# Side chain by side chain: a nanobody against a GATA-type domain protein

The starting design was a 116-residue nanobody, modelled against a GATA-type domain-containing protein from Acidobacteriota. All structures and binding outcomes here were computed by a structure predictor rather than measured.

Target sequence: MAKSYYVGMELEAPCGRCKGETRHRIHTITDGTPERLICNSCGSVHKFRPERPAKPEAAPRAPRMATQAAPKPTASPSRFQELMIAEQAGAKAQPYSAAQRWDEGMWMDHPSFGLGRVQRRASRKVEVLFREGLKTLISA

Starting nanobody: QLQLVESGGGLVQAGGSLRLSCTASGSADRFGWFRQGPGKEREFVAVILKSGSSEYYVDSVKGRFTISRDNAKNTLYLQMNSLKSEDTAVYYCAAFNNGKPGREYWGKGTRVTVSS

Predicted structure:
């Protein structure tokens, strides 16, 4: 309910350079509200945007061609593939264990799902990006 | 110490095929192939996990290259089909073991030249 923010606190926020939601650290706070964030993925500093993402109920005729049947998104797993290559997942992966602490950016070698990258952590659960998609796993 | 010895490189015409082998002196959690083209940095090609059930590739080789391992022989393979001039490189076998610290082992490489 009430939110407490502090400098260095991590949170998910949109990053204009990464073109998506990424992990950020709070860089500055003004009147108890975050003002600037640092993106952990690209290092850019940008404004905190407290507005929640409303569903974009755009009219069917948006000015962009997004409403055209562009039926082939480039590849559902392209984010996994890009991260796997950029972060050398095969070399960095550690064996998955629910008893181990898992934090964003760590790679795991899961016995059933293969290589996975921790995308975010909430309490004792992590969202992990595998080739077949996101999965929620237990973490210490 | 884990030792890795690559073989199977050579000269091949574009569109042709080669199979690289890598013999390891012991087992590893993951094996991989990397390559370094002329004037380029070493790049990831493929990795295969311990069970041999999960394989991962760089986009440029998907559908053309197949990584495999024979655990009884401690041997890693890279089947390379539909070769292109861009595949010209020294190919390195690598092995990775889990742990703290994790360990990396590298072979000396085998040269592949794809001529048009």
């Amino acid at each position: 309910m009430a939110k407490s923010y502090y400098v260095g606190m991590e949170l998910e926020a949109p990053c204009g350079r990464c073109k998506g939601e990424t992990r950020h650290r709070i860089h500055t706070i003004t009147d108890g509200t975050p003002e600037r964030l640092i993106c952990n993925s690209c290092g850019s500093v940008h404004k905190f945007r407290p507005e929640r993402p409303a569903k974009p109920e755009a009219a069917p005729r948006a000015p962009r061609m997004a409403t055209q049947a562009a039926p082939k998104p480039t590849a559902s797993p392209s984010r996994f593939q890009e991260l796997m290559i950029a972060e050398q997942a095969g070399a960095k992966a550690q064996p998955y264990s629910a008893a181990q602490r898992w934090d964003e950016g760590m790679w795991m070698d899961h016995p059933s799902f293969g290589l996975g990258r921790v995308q975010r952590r909430a309490s004792r659960k992590v969202e992990v990006l595998f080739r077949e998609g996101l999965k929620t796993l237990i973490s210490a | 110490q884990l030792q890795l010895v690559e073989s199977g490189g050579g000269l091949v015409q574009a569109g042709g095929s080669l199979r690289l082998s890598c013999t390891a002196s012991g087992s590893a959690d993951r094996f991989g192939w990397f390559r370094q083209g002329p004037g380029k940095e070493r790049e990831f090609v493929a990795v295969i996990l311990k069970s041999g059930s999960s394989e991962y590739y760089v986009d440029s080789v998907k559908g053309r290259f197949t990584i495999s391992r024979d655990n009884a022989k401690n041997t890693l393979y890279l089947q390379m089909n539909s070769l292109k001039s861009e595949d010209t490189a020294v190919y390195y076998c690598a092995a990775f073991n889990n742990g703290k610290p994790g360990r990396e082992y590298w072979g000396k490489g085998t040269r592949v030249t794809v001529s048009s």

Numbering runs sequentially along each chain, without an antibody scheme.

The nanobody's framework lay against a helical part of the target. Its Phe44 and Val58 met target Ile85, with Phe44 also reaching Met84, while its Asp59 and Tyr57 backbone hydrogen-bonded to target Gln81. Binder Leu49, Glu55 and Tyr56 covered a neighbouring patch around target Leu115 and Arg131. Among the binding loops, or CDRs, Arg30 of CDR1 formed a salt bridge with target Asp109, and Phe96 and Asn98 of CDR3 rested on target Ala91 and Pro95, respectively.

Each variant was built on the best design so far and compared with it.

## 1. S53G + E55I

The S53G + E55I variant scored far below the starting design. Binder Ser53 had made no steady contact, while Glu55 had hydrogen-bonded to target Arg131 through its backbone. Isoleucine keeps that backbone, so the contacts do not explain why the variant could not be confidently placed on the target.

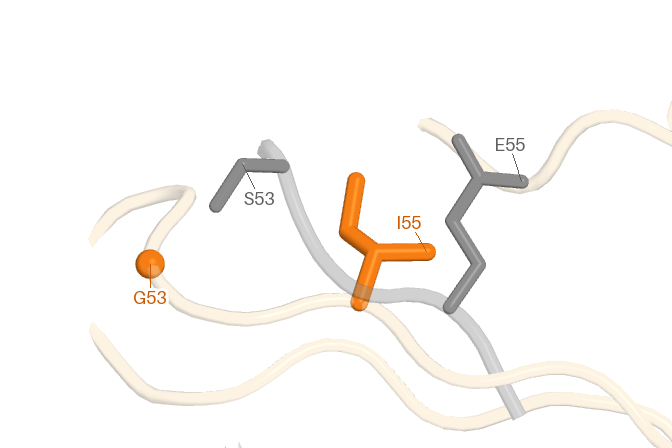
E55I and S53G, with old side chains in gray and new ones in orange; target residues, blue in other close-ups, are too distant to appear. In every panel, a dashed line is a polar contact in that particular model; the text follows the consensus of the predictions, so the two can differ.

## 2. R30G + L49F + N98Y

Combining R30G + L49F + N98Y gave a much poorer predicted binder, with no reliable placement. Glycine removed the side chain that had paired with target Asp109, and aromatic rings replaced smaller groups beside target Leu115 and Pro95. Any of these could have contributed.

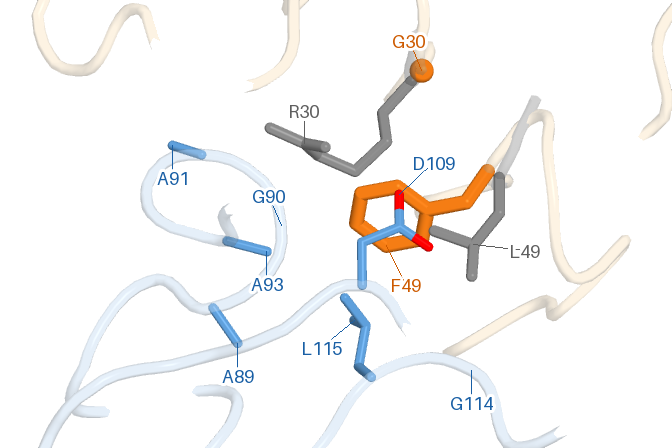
L49F and R30G laid onto the earlier pose, near target Gly90, Asp109 and Leu115.

## 3. R30G + E55T + N98Y

With R30G + E55T + N98Y, the nanobody was expected to be a far weaker binder. The original residues had engaged target Asp109, Arg131 and Pro95, respectively, and no trustworthy arrangement emerged without them. Binder Leu49 was intact this time, but that was not enough.

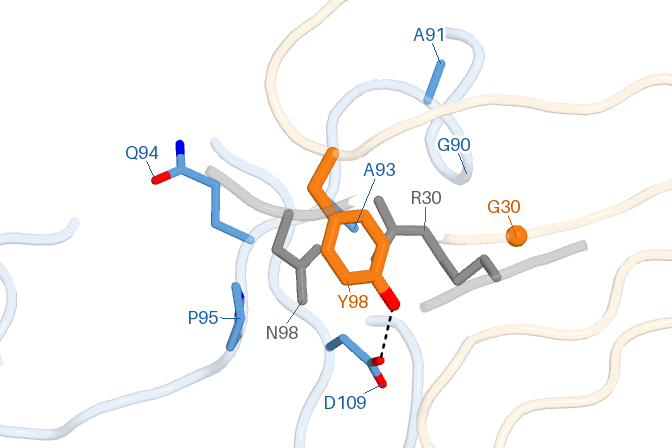
N98Y and R30G beside target Gly90, Ala93, Pro95 and Asp109.

## 4. R30G

On its own, R30G scored far below the starting design. Binder Arg30 had combined its salt bridge to target Asp109 with hydrogen bonds to the backbone of target Gly90 and Ala93. Arginine's charged tip can donate hydrogen bonds in several directions, whereas glycine has no side chain to offer. Losing that network probably explains the uncertain placement, and may have sufficed to undermine the previous two variants.

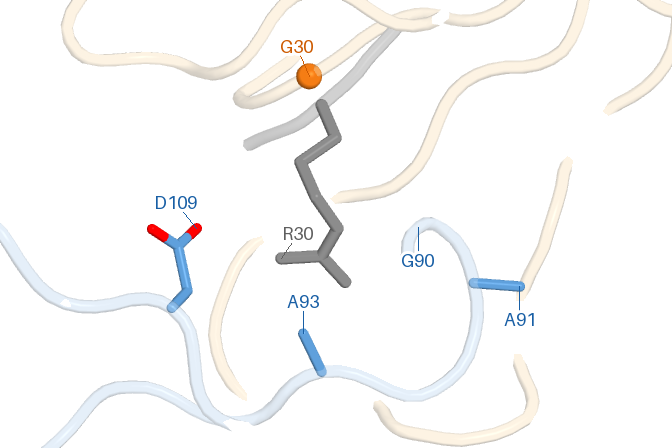
R30G laid onto the earlier pose, with target Gly90, Ala91, Ala93 and Asp109.

## 5. L49Y + N98E

The pair L49Y + N98E was a far poorer predicted binder, so the starting design remained the best so far. Binder Leu49 had nestled against target Gly114 and Leu115, and binder Asn98 against target Pro95. No dependable complex was predicted afterwards. Tyrosine may have been too bulky, or glutamate's charge unwelcome beside proline, but the effects cannot be separated.

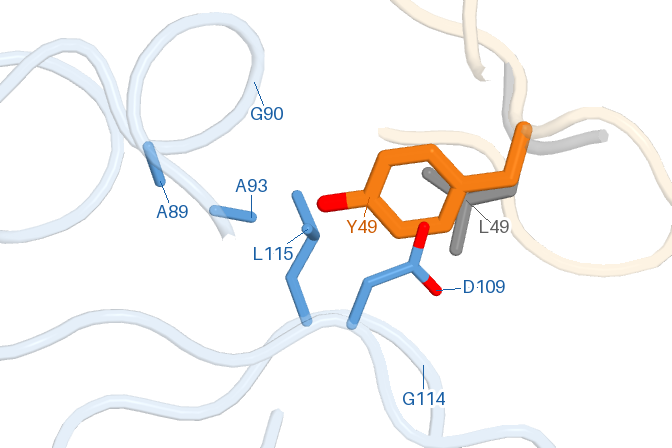
L49Y laid onto the earlier pose, near target Asp109, Gly114 and Leu115.

## 6. S51R

S51R was expected to be a stronger binder and was carried forward. The serine, in CDR2, had had no consistent partner, whereas the longer arginine just grazed target Pro111. Extra reach may have helped, though so light a touch is a thin explanation.

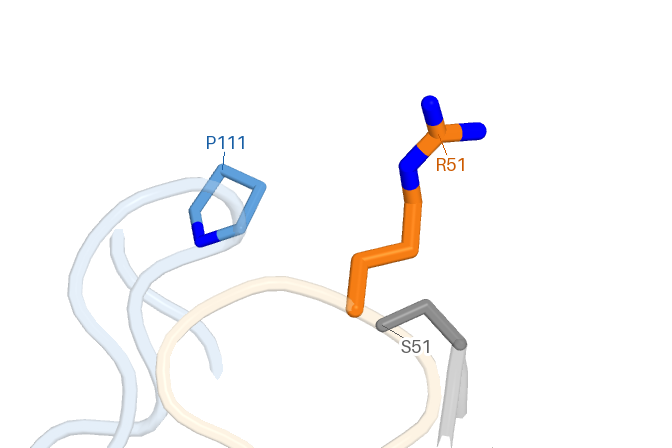
S51R beside target Pro111, with the old binder laid onto the new pose.

## 7. L49D

Adding L49D produced a variant that scored far below the S51R design. Binder Leu49 had lain against target Asp109, Gly114 and Leu115, and with aspartate the nanobody's position became uncertain. The substitution probably sacrificed nonpolar packing while bringing a negative charge close to that of target Asp109.

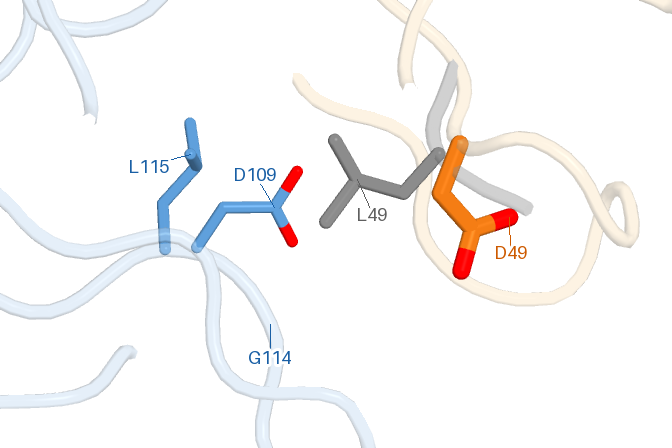
L49D laid onto the earlier pose, with target Asp109, Gly114 and Leu115.

## 8. F96Y

F96Y made a much poorer predicted binder. The binder's phenylalanine had rested on target Ala91, and adding just a hydroxyl left no convincing fit. This spot may lack either the room or a hydrogen-bond partner for a polar tip on the ring.

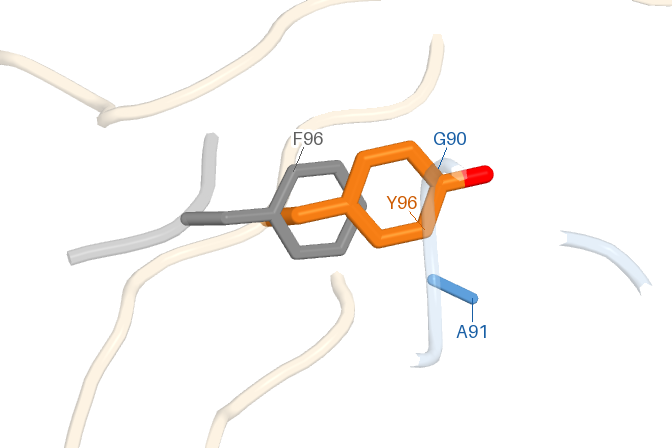
F96Y next to target Gly90 and Ala91.

## 9. R30D + R51P

The R30D + R51P variant was expected to be a much weaker binder, and it could not be positioned reliably. Aspartate reversed the charge facing target Asp109, plausibly turning attraction into repulsion. Proline replaced the arginine that had brushed target Pro111 and may also have strained CDR2.

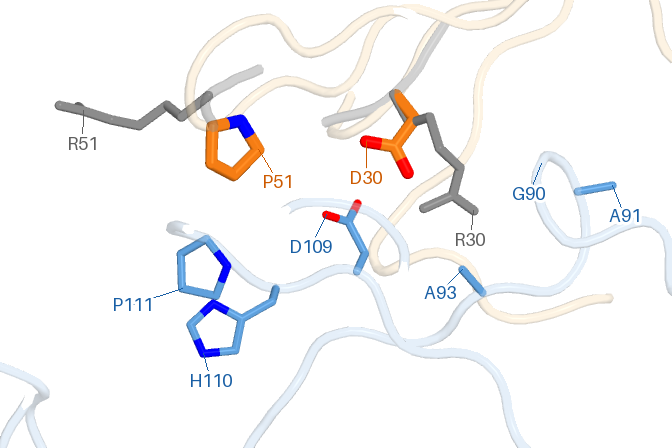
R30D and R51P laid onto the earlier pose, near target Ala93, Asp109 and Pro111.

## 10. S53T + Y56V + F96M

Together, S53T + Y56V + F96M scored far below the best design so far. Binder Tyr56 had fitted against target Phe80, Met84, Leu115 and Arg131, and hydrogen-bonded to the Leu115 backbone. Valine is probably too short to span that patch. Methionine also replaced the ring on target Ala91, however, so the loss of a credible complex cannot be pinned on valine.

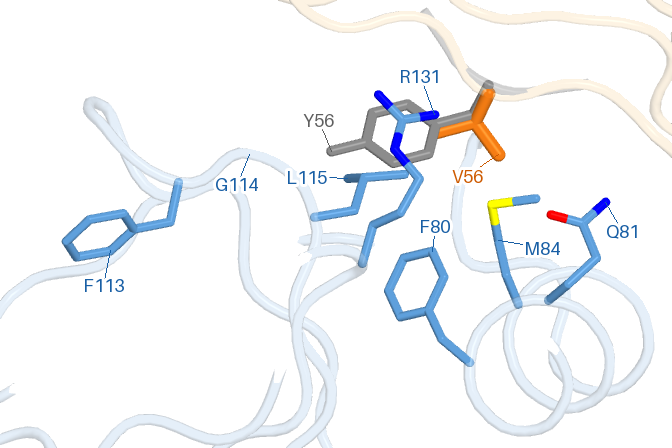
Y56V laid onto the earlier pose, among target Phe80, Met84, Leu115 and Arg131.

## 11. N98G + G102N

N98G + G102N yielded a better predicted binder, and both substitutions joined S51R in the best design so far. At binder position 98, packing against target Pro95 dwindled to glancing contact with it and Ala93. At position 102, where glycine had made no lasting contact, asparagine hydrogen-bonded to the backbone of target Lys92. An amide suits exposed backbone, making this a plausible source of the gain, though neither change was tested alone.

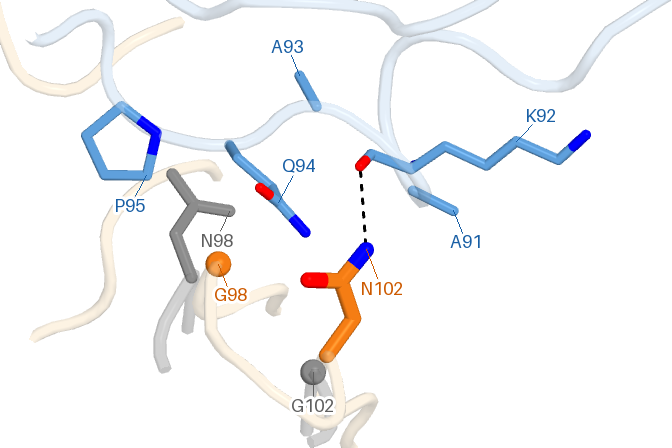
N98G and G102N along target Ala91 to Pro95, with the old binder laid onto the new pose.

## 12. R51S + G98N + K100R

The combination R51S + G98N + K100R scored above the previous variant and was carried forward. Returning to serine gave up contact with target Pro111, while restoring asparagine recovered the packing on target Pro95. The binder's new Arg100 hydrogen-bonded to target Gln100, where lysine had found no steady partner.

The nanobody also shifted, and its Asn102 gained hydrogen bonds to the backbone of target Ala91 and Ala93. Closer engagement of CDR3 as a whole may have outweighed the lost CDR2 contact.

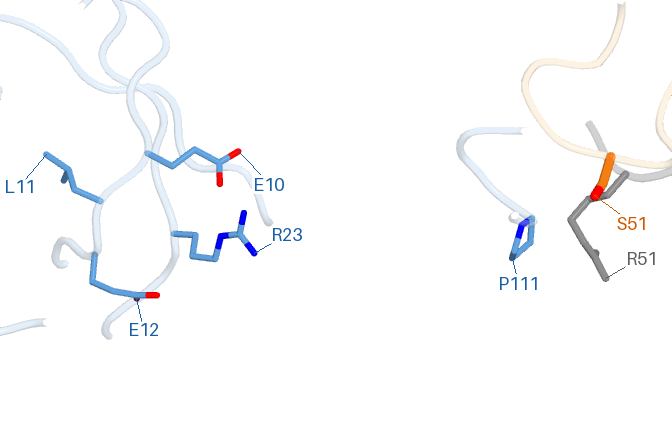
R51S with target Glu10, Leu11, Glu12, Arg23 and Pro111.

## 13. R30G + F96I

Against this new best, R30G + F96I was expected to be a far weaker binder. It removed both the arginine linking target Gly90, Ala93 and Asp109 and the ring lying on target Gly90 and Ala91. No clear binding mode remained, suggesting that the added CDR3 hydrogen bonds could not compensate.

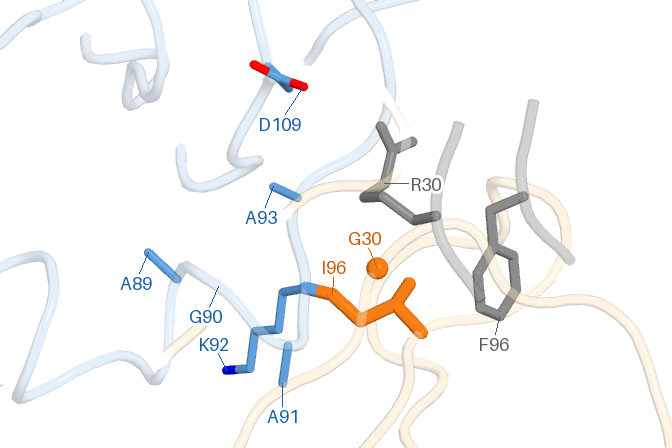
R30G and F96I near target Gly90, Ala91, Ala93 and Asp109.

## 14. R30N + V47Q + G52S

R30N + V47Q + G52S scored far below the best design so far. In a shifted pose, binder Asn30 kept a hydrogen bond to the backbone of target Ala93 but lacked the salt bridge. Binder Gln47 bonded to the backbone of target Gly90, which valine had only skimmed, and binder Ser51 and Ser52 picked up hydrogen bonds to target Asp109.

CDR3 gained a bond to target Ala93 but lost contacts with Ala91, Gln94 and Pro95. The new neutral hydrogen bonds apparently could not replace the charge pair and the earlier loop fit.

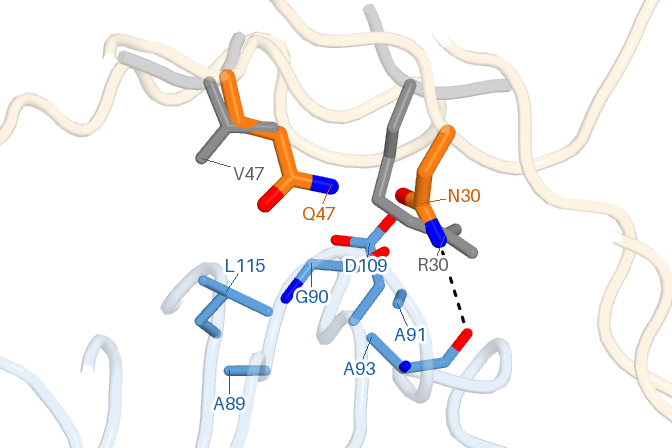
R30N and V47Q with target Gly90, Ala93, Asp109 and Leu115.

## 15. F96Y + N102D

Pairing F96Y + N102D gave a far poorer predicted binder that could not be placed with confidence. F96Y had already been costly alone. Binder Asn102 had hydrogen-bonded to target Gln94 and the backbone from Ala91 to Ala93, and charged aspartate's inability to donate side-chain hydrogen bonds may have added to the damage.

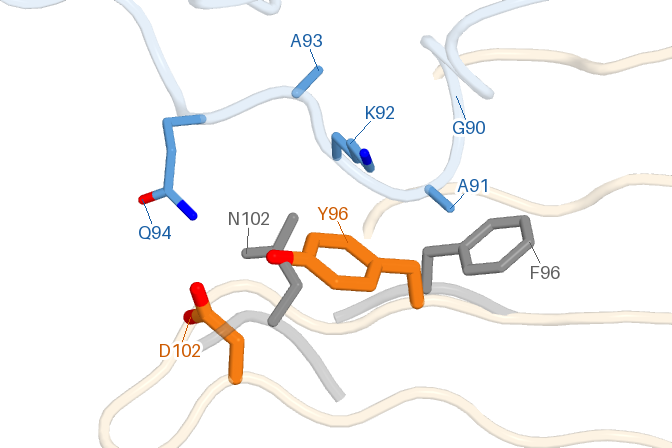
F96Y and N102D laid onto the earlier pose, along target Gly90 to Gln94.

## 16. S53H + E55Y + Y56L

With S53H + E55Y + Y56L, the design was expected to be a much weaker binder, and its placement was unresolved. Leucine lacks both the ring and the hydroxyl that binder Tyr56 had presented to the patch around target Met84 and Leu115. That loss would fit variant 10 too, although the changes at binder Ser53 and Glu55 could also have mattered.

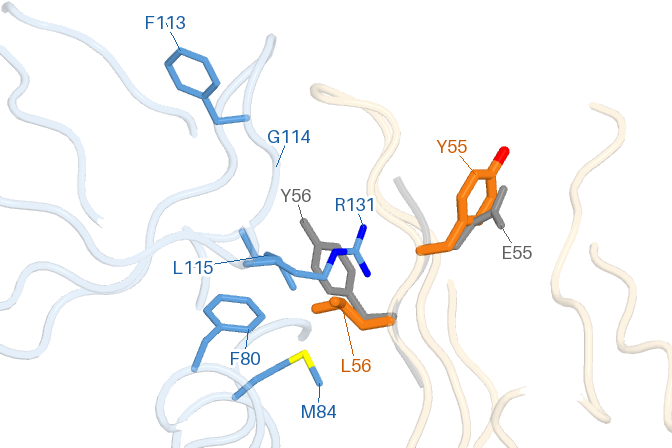
Y56L and E55Y laid onto the earlier pose, among target Phe80, Met84, Leu115 and Arg131.

## The best design and what the target wants

Variant 12 was the best overall, scoring far above the start with a confidently predicted interface. Because binder positions 51 and 98 had reverted, it differed from the start only by K100R + G102N.

Final nanobody: QLQLVESGGGLVQAGGSLRLSCTASGSADRFGWFRQGPGKEREFVAVILKSGSSEYYVDSVKGRFTISRDNAKNTLYLQMNSLKSEDTAVYYCAAFNNGRPNREYWGKGTRVTVSS

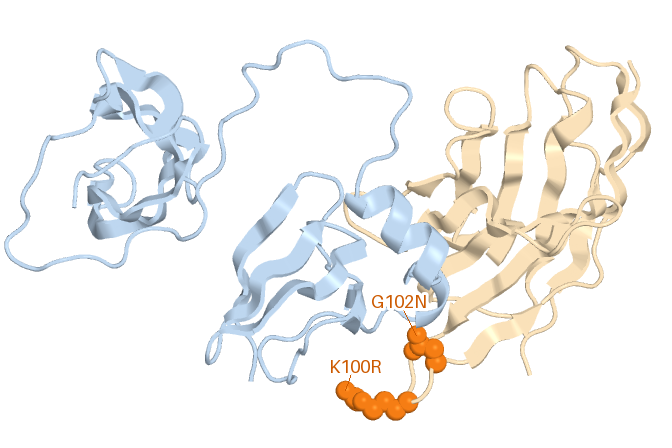
The final complex, with the target in pale blue, the binder in pale orange and the K100R and G102N side chains as orange spheres.

The predictions favored arginine at binder position 30, joining target Asp109 to the backbone of Gly90 and Ala93. They also favored leucine at 49 against target Gly114 and Leu115, and phenylalanine at 96 against target Gly90 and Ala91. Single substitutions supported each of these preferences.

Evidence from combined substitutions pointed to tyrosine at binder position 56 for the target's Phe80, Met84 and Leu115 patch. In CDR3, it pointed to asparagine at 102 for the exposed target backbone, alongside Asn98 and Arg100. The framework contacts from binder Phe44, Tyr57, Val58 and Asp59 persisted, but those positions were never varied.

The changes to avoid, by these predictions, were removing the positive charge at binder position 30, putting an acid or possibly an aromatic ring at 49, adding a hydroxyl at 96, and probably giving up the rings at 56 and 96.